Client: This site on a 5'-3' exonuclease domain-containing protein from a viral metagenome mixes aromatic helix faces with charged loops. How can a binder cover the rings while satisfying the polar groups around them?

The target is: MNQNSSNTTKQTFIFVDGSYYCFHRYYSLLNWWKNAFPEDPLNNPIENPVFVEKFKKTFVETLQQIPKKLNLCKPKPKPRGKKTPAPMTTTTATTSDNDEPIIKMIVGKDCKREHIWRNDFYDKYKATRPNGGAEDGFMGGPFFKMAYEENLFQKAGAEQILYHPRLEADDCIAIYVKQLVEKYPANECSIYIITSDNDYLQLIRENVHIYNLAFKNLKESKIFTGNPEKDLKIKTIMGDASDNIPSVFPKCGIKTAIKCVEDNEFFEKKMNDNVAYYEQYLLNDTLVSFDKIPEELVDEFSKNNKFI

The starting minibinder, of 74 residues, is: MSFFDDYSDEYLDRQYRNADKFFNHFLDLLKSAREQGHNLSDDDLDELFEEAIRMIKSGYLNMEALEELVESYL

Predicted structure:
């Protein structure tokens, strides 16, 4: 076996949380409309052809800009000579002696809320979230449907849409990312996740990076300690109001939760105060940890969502 | 008795139930701040946008919290 016995393939994966992207694009376009047509109320956005066409255009364009915004695109050399008569051929010597990264964009799609596997354990899971319909004053639902039905993600370069009828988008992305990390050494694979959901921080490691659509690194948001394992435990103890997950203890804020993780004697003393706290802890751990996704669902997902 | 039957009508009224109207109010607050001479940086506007969207996604739409959010950047 020779050194460099084969190709050294550098791959870059960009995962997009589909609902986050759709939601962000819809409200970005409402903002645009208010600035462009301040005296023209938008009664039903899906019925306005100007709004709809602008939505589709900016949806695709914004998604296409993500690799550049992440500094993953290298400028192509100009053709020889100063004259550039529309050279229709861009040389992509990507797999010979060229280290140009191969960039794959993958989107995670949510199942229906009533089918999320977490409902089997906690029927009030995400109960405070908008249903996404006009009855909640949210007029963006038809645009989410349109994005998938008209393949707007694919038109922007997404190569795969991850889906399982019992899994949330973040579950799908987490399973796929964990399998990539097992398959590729960290120096051969870079993983970017586009989301504002801090639940993805439990996936952080050397080659996994998480950014929102303002291109702020979620790790720098100073949510907790910055250690992913400790931070997952802190969240388990403190709960998560955005998912309607209560704290393990009454009056448990961030300071108490951090102390529980950093001082096991303190934690055990608090847990011994009431048996219900232990039951709440086990429930919260099941709801927040990607390691607790039922194995049957992981197997089903993997059969239907093969690596590309 | 259901969980929601324990809430007063005043509490429920303060939960802004119309997500798009809540977002439009956010935009009005930004416009009002600019008219009063406040200049928010592009970074500040991006952060405010992300936080407003997070509030809408959480389902607890509180008008006072939105106003406090915008004020904290002024």
């Amino acid at each position: 076996m020779n050194q460099n016995s084969s190709n050294t393939t550098k791959q870059t994966f960009i995962f997009v949380d589909g609902s986050y992207y759709c939601f962000h694009r819809y409200y970005s376009l409402l903002n645009w409309w208010k600035n462009a047509f301040p005296e023209d109320p938008l009664n039903n956005p899906i019925e306005n052809p100007v709004f709809v066409e602008k939505f589709k255009k900016t949806f695709v364009e914004t998604l296409q800009q993500i690799p550049k915004k992440l500094n993953l695109c290298k400028p192509k050399p100009k053709p020889r000579g100063k004259k550039t008569p529309a050279p229709m051929t861009t040389t992509t010597a990507t797999t010979s002696d060229n280290d140009e990264p191969i960039i794959k964009m993958i989107v995670g799609k949510d199942c229906k809320r009533e089918h999320i596997w977490r409902n089997d354990f906690y029927d009030k899971y995400k109960a405070t979230r908008p249903n996404g319909g006009a009855e909640d004053g949210f007029m963006g639902g038809p645009f989410f449907k349109m994005a998938y039905e008209e393949n707007l993600f694919q038109k922007a370069g997404a190569e795969q849409i991850l889906y399982h009828p019992r899994l949330e988008a973040d579950d799908c992305i987490a399973i796929y990312v964990k399998q990539l990390v097992e398959k590729y050494p960290a120096n051969e694979c870079s993983i970017y996740i586009i989301t504002s959901d801090n639940d993805y921080l439990q996936l952080i490691r050397e080659n996994v990076h998480i950014y929102n659509l303002a291109f702020k690194n979620l790790k720098e948001s100073k949510i907790f300690t910055g250690n992913p394992e400790k931070d997952l435990k802190i969240k388990t103890i403190m709960g998560d109001a955005s998912d309607n997950i209560p704290s393990v203890f009454p009056k448990c804020g961030i300071k108490t939760a951090i102390k529980c993780v950093e001082d096991n004697e303190f934690f055990e003393k608090k847990m011994n105060d009431n048996v219900a706290y232990y039951e709440q802890y086990l429930l919260n751990d099941t709801l927040v940890s990607f390691d607790k996704i039922p194995e049957e669902l992981v197997d089903e997902f993997s059969k239907n969502n093969k690596f590309i | 008795m259901s969980f929601f039957d324990d809430y007063s009508d005043e509490y429920l009224d303060r939960q802004y139930r119309n997500a798009d109207k809540f977002f439009n109010h956010f935009l009005d607050l930004l416009k009002s701040a600019r008219e009063q001479g406040h200049n928010l940086s592009d970074d500040d506007l991006d952060e405010l946008f992300e936080e407003a969207i997070r509030m809408i996604k959480s389902g607890y739409l509180n008008m006072e919290a939105l106003e406090e959010l915008v004020e904290s950047y002024l």

Consultant: We can compare each variant with the baseline, the best design so far. Every structure and outcome here reflects a computed picture of the interface rather than a measurement.

Client: What does Phe23Thr, in the binder's second helix, do?

Consultant: It ranks far worse. The phenylalanine ring lies against target Tyr27, Leu30 and Asn31, whereas with threonine the binder cannot be placed reliably. A short, branched side chain probably cannot cover that patch.

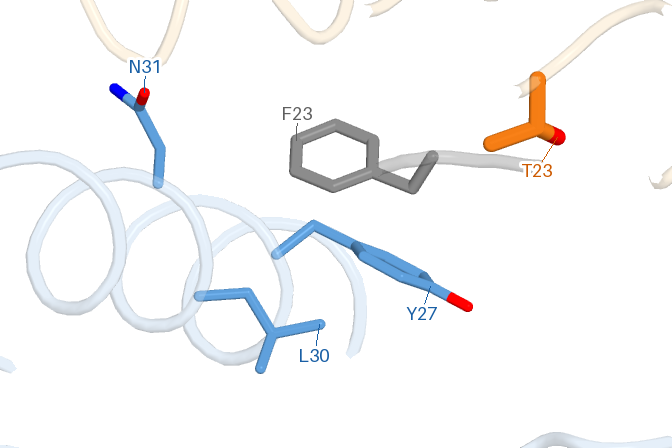
Phe23Thr overlaid on the baseline pose near target Tyr27, Leu30 and Asn31, with the old side chain gray, the new one orange and target residues blue. Each close-up shows one of several predicted models, with close polar atoms joined by dashes; the discussion ignores those that don't recur across predictions.

Client: And Phe49Ser + Tyr60Leu, in the third helix and a loop?

Consultant: The pair scores below the baseline. Binder Phe49 rests on target His24, Tyr27 and Ser28, while serine finds no lasting partner. The binder shifts, and its Glu50 loses a hydrogen bond to target His24. Neither residue at binder position 60 makes steady contact, so losing Phe49 is the likelier cause, though this variant doesn't isolate it.

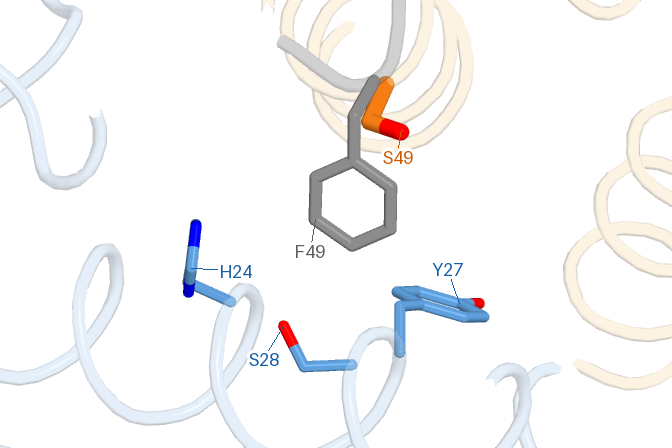
Phe49Ser beside target His24, Tyr27 and Ser28.

Client: How does Glu50Thr fare in the third helix?

Consultant: It is predicted to destabilize the complex greatly. Glutamate hydrogen-bonds to target Tyr20 and His24 and touches Asn212. Threonine leaves the binding arrangement uncertain, plausibly because it lacks both the reach and the carboxylate for those bonds.

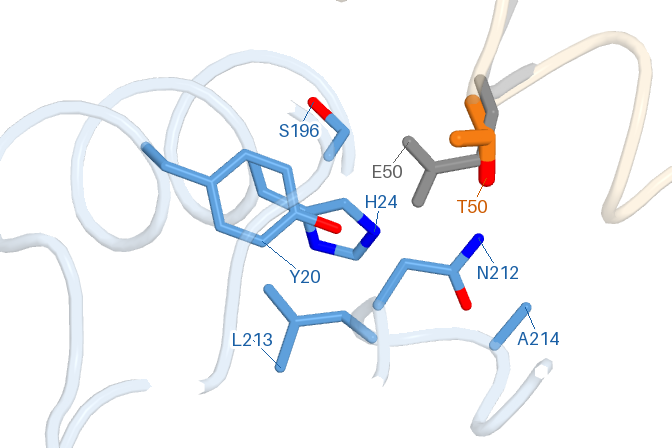
Glu50Thr with target residues including Tyr20, His24 and Asn212.

Client: What about Phe49Met?

Consultant: It ranks about level, so the baseline stays. Methionine meets target Asn31 instead of His24, Tyr27 and Ser28. The pose moves, and binder Arg54 loses its hydrogen bond to the backbone of target Ser196. Alongside the serine variant, this suggests that nonpolar bulk may suffice here without a ring.

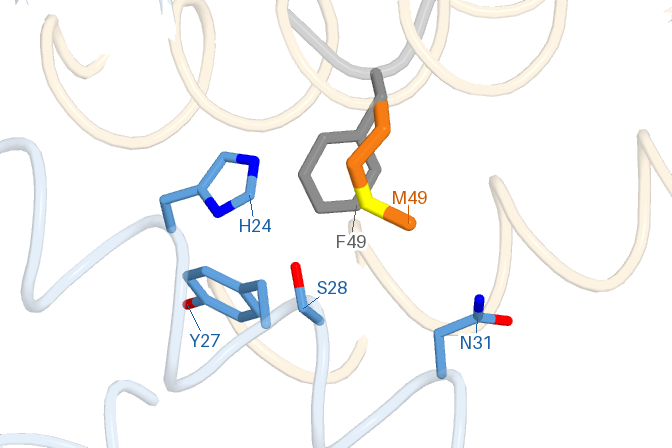
Phe49Met among target His24, Tyr27, Ser28 and Asn31.

Client: Suppose the second helix takes Ala19Asn + Phe23Leu.

Consultant: That ranks far lower. In the baseline, binder Ala19 touches target Phe138 and shares a backbone hydrogen bond with target Asp136. The variant has no dependable placement. Asparagine may crowd that loop, or leucine may poorly replace the flat ring, but the effects can't be separated.

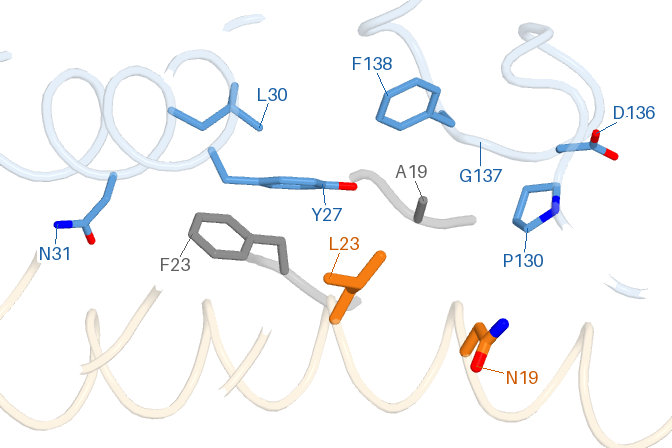
Ala19Asn + Phe23Leu with target residues including Tyr27, Asn31, Asp136 and Phe138.

Client: And Asp46Thr + Glu50Arg, both in the third helix?

Consultant: The combination is computed to be strongly unfavorable. Binder Asp46 normally sits against target Ala214, but the new pose is too uncertain to assign contacts. Arginine reverses the charge of binder Glu50 and replaces hydrogen-bond acceptors with donors, a plausible mismatch, although either swap could contribute.

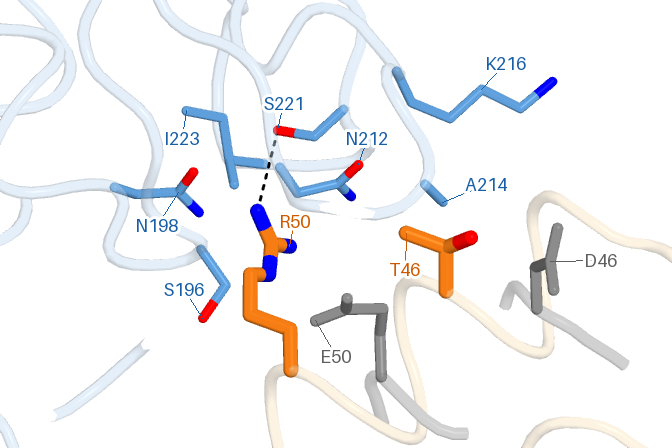
Asp46Thr + Glu50Arg with target residues including Asn212, Ala214 and Lys216.

Client: Where does Glu50Met land?

Consultant: It scores far below the baseline. Methionine nestles against target His24, Leu213 and Ala214 but gives up glutamate's hydrogen bonds. Binder Lys57 gains a salt bridge to target Asp17, while binder Asp20 loses its backbone bond to target Gly137. Similar length and nonpolar packing apparently cannot replace the carboxylate.

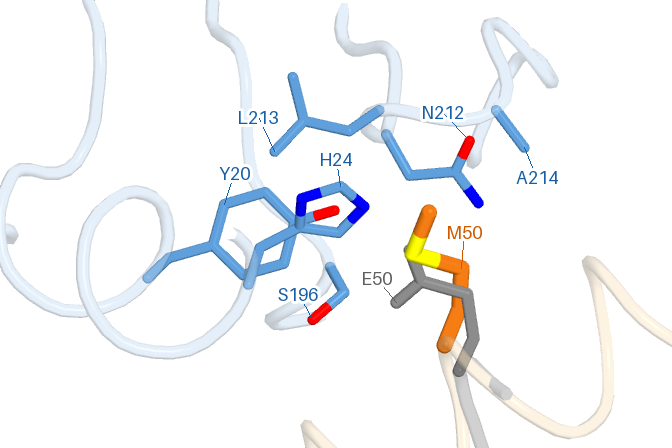
Glu50Met with target residues including Tyr20, His24, Leu213 and Ala214.

Client: What happens with Asp20Phe + Phe23Ile in the second helix?

Consultant: It ranks much worse. Binder Asp20 hydrogen-bonds to target Tyr26, Tyr27 and the backbones of Gly137 and Met139. No trustworthy pose emerges after the swaps. Phenylalanine cannot reproduce aspartate's side-chain bonds, and isoleucine removes the neighboring ring, so either might be responsible.

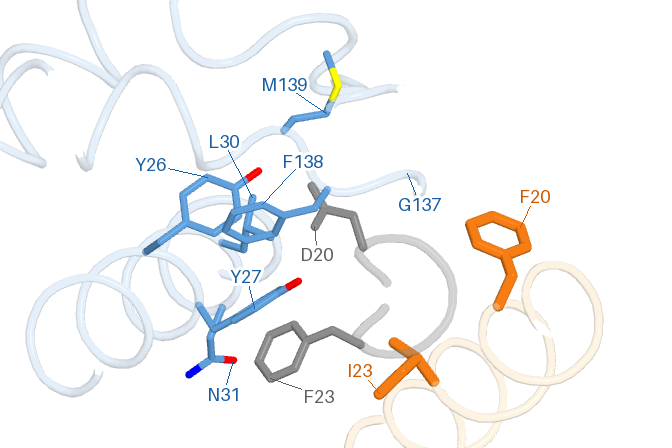
Asp20Phe + Phe23Ile overlaid on the baseline pose, with target residues including Tyr26, Tyr27, Asn31 and Met139.

Client: How about Phe23Arg?

Consultant: This is predicted to destabilize the complex severely. The ring's contacts give way to an unresolved pose. Arginine is long and has a flat tip, but its charge and flexibility probably suit the surface around target Tyr27 and Leu30 poorly.

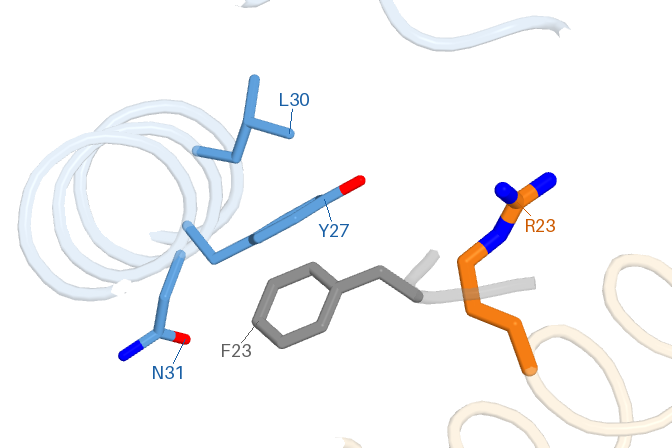
Phe23Arg overlaid on the baseline pose beside target Tyr27, Leu30 and Asn31.

Client: And Phe23Val?

Consultant: It also ranks far lower, again without a reliable placement. Valine is shaped like threonine but nonpolar, so threonine's hydroxyl is unlikely to be the whole problem. The patch seems to need a broader side chain.

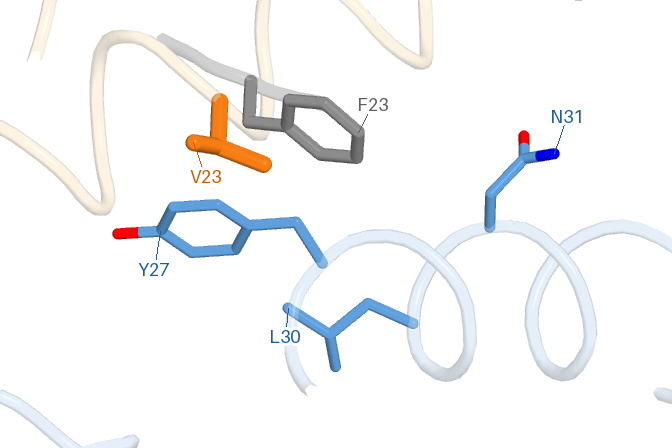
Phe23Val beside target Tyr27, Leu30 and Asn31.

Client: What does Asp43Glu do in the third helix?

Consultant: The ranking is essentially unchanged, and the swap isn't kept. Aspartate only grazes target Lys216, whereas the longer glutamate lies against it and forms a salt bridge. However, the binder shifts and its Arg54 loses the bond to target Ser196, so gain and loss may cancel.

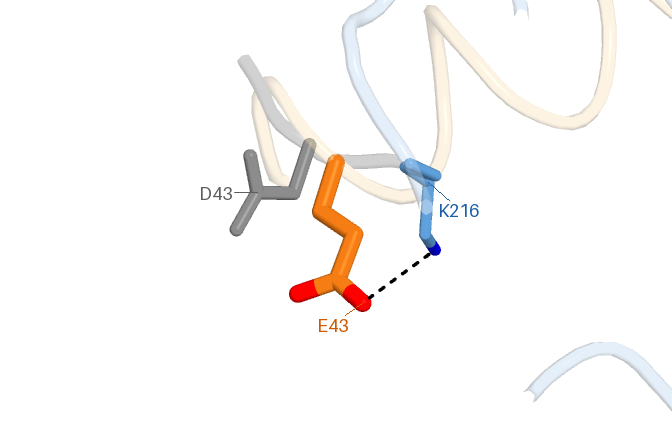
Asp43Glu beside target Lys216.

Client: How does Asp46Tyr fare?

Consultant: It ranks higher and becomes the baseline. The local contact doesn't explain why, since aspartate rests on target Ala214 and tyrosine merely brushes it. The pose shifts, bringing binder Phe3 and Asp6 to target Tyr163, the latter through a hydrogen bond, and binder Phe4 to target Glu149. Meanwhile, binder Asp20 and Phe23 stop packing against target Tyr26 and Leu30, respectively, and binder Arg54 loses its bond to target Ser196. The benefit may come from engaging the binder's N-terminal region.

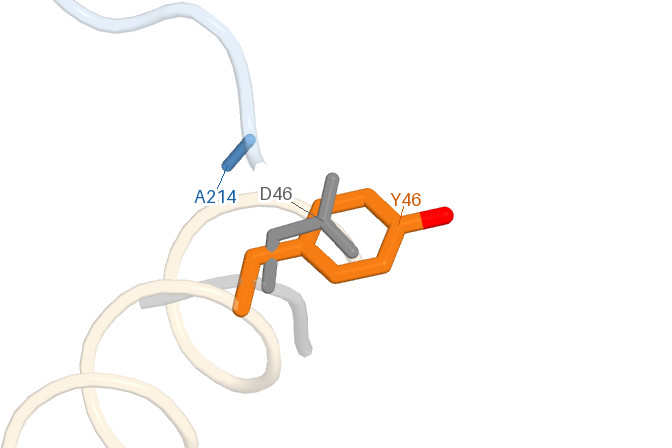
Asp46Tyr beside target Ala214.

Client: What about Asn18Gly + Ser58Lys, in a loop and the third helix?

Consultant: Together they are predicted to stabilize the complex, and both carry forward. Asparagine only skims target Asn131, Asp136 and Gly137, while glycine makes a backbone-to-backbone hydrogen bond with Asp136, perhaps because it lets the loop turn more freely. At binder position 58, serine's backbone bond to target Arg113 gives way to lysine packing against and hydrogen-bonding to target Ser242, in an acidic loop that may welcome positive charge. Binder Arg14 loses a salt bridge to target Glu114, and binder Tyr60 leaves Ser242. Neither swap can take sole credit.

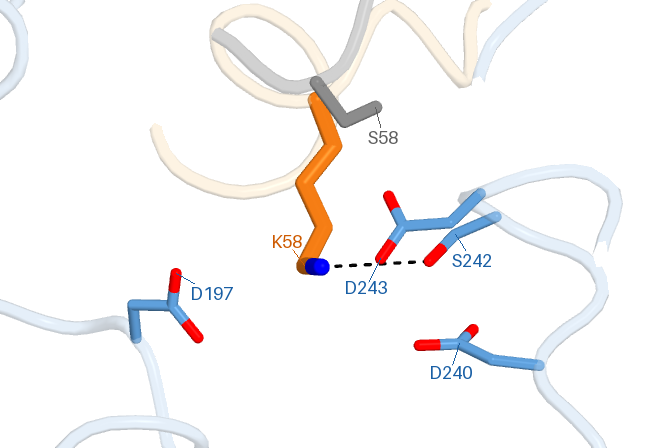
Ser58Lys among target Asp197, Asp240, Ser242 and Asp243.

Client: And Phe23Glu on this baseline?

Consultant: It is computed to be highly unfavorable. Phenylalanine touches target Tyr27 and Asn31, but glutamate keeps only Tyr27, and binder Asp20 loses its hydrogen bond to target Tyr26. Binder Arg14 and Glu47 gain salt bridges to target Glu114 and Lys216, respectively, and binder Tyr60 returns to target Ser242. These gains apparently cannot offset putting a charge where the ring sits.

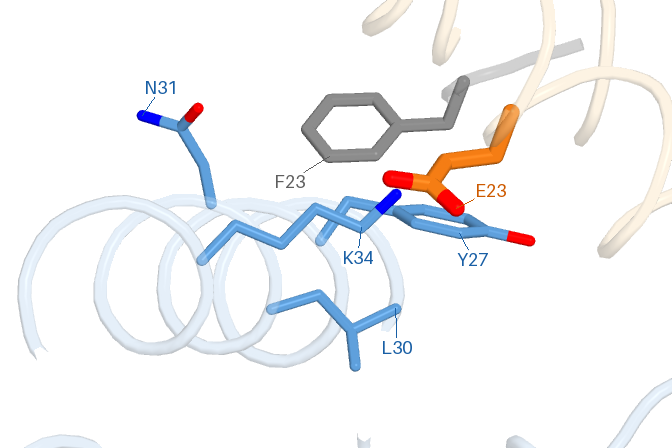
Phe23Glu near target Tyr27, Leu30, Asn31 and Lys34.

Client: Which design ranks best overall?

Consultant: The one carrying Asn18Gly + Asp46Tyr + Ser58Lys. It scores far above the start, and its interface is predicted with confidence.

Its sequence is: MSFFDDYSDEYLDRQYRGADKFFNHFLDLLKSAREQGHNLSDDDLYELFEEAIRMIKKGYLNMEALEELVESYL

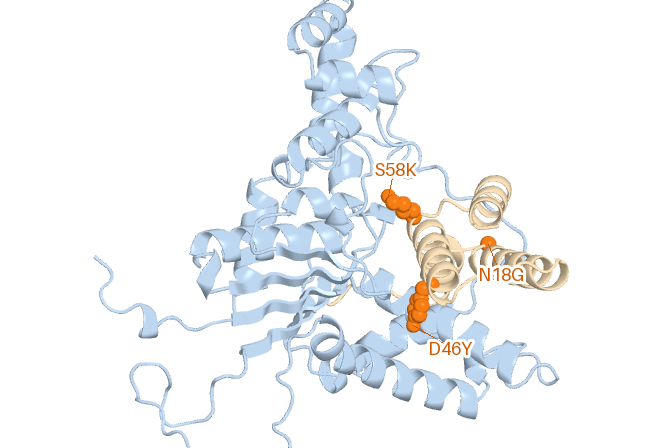
The whole final complex, with the target pale blue, the binder pale orange and side chains that differ from the start as orange spheres.

Client: So what does this target want from a binder?

Consultant: The predictions favor a nonpolar center bordered by well-placed carboxylates. The clearest preferences are binder Phe23, an aromatic ring against target Tyr27 and Asn31, and binder Glu50, which hydrogen-bonds to target Tyr20 and His24. Binder position 49 accepts phenylalanine or methionine. Binder Asp20 bonds to target Tyr26 and Tyr27, though no swap isolates its value. The modelled interface also puts binder Ile53 and Ile56 on target Phe23 and Tyr27, and pairs binder Lys57 with target Asp17, but no variant tests those positions.

Around that center, the predictions favor binder Tyr46, plus Gly18 and Lys58 together. They disfavor small or charged side chains at binder position 23 and loss of the carboxylate at 50, even when new salt bridges appear elsewhere.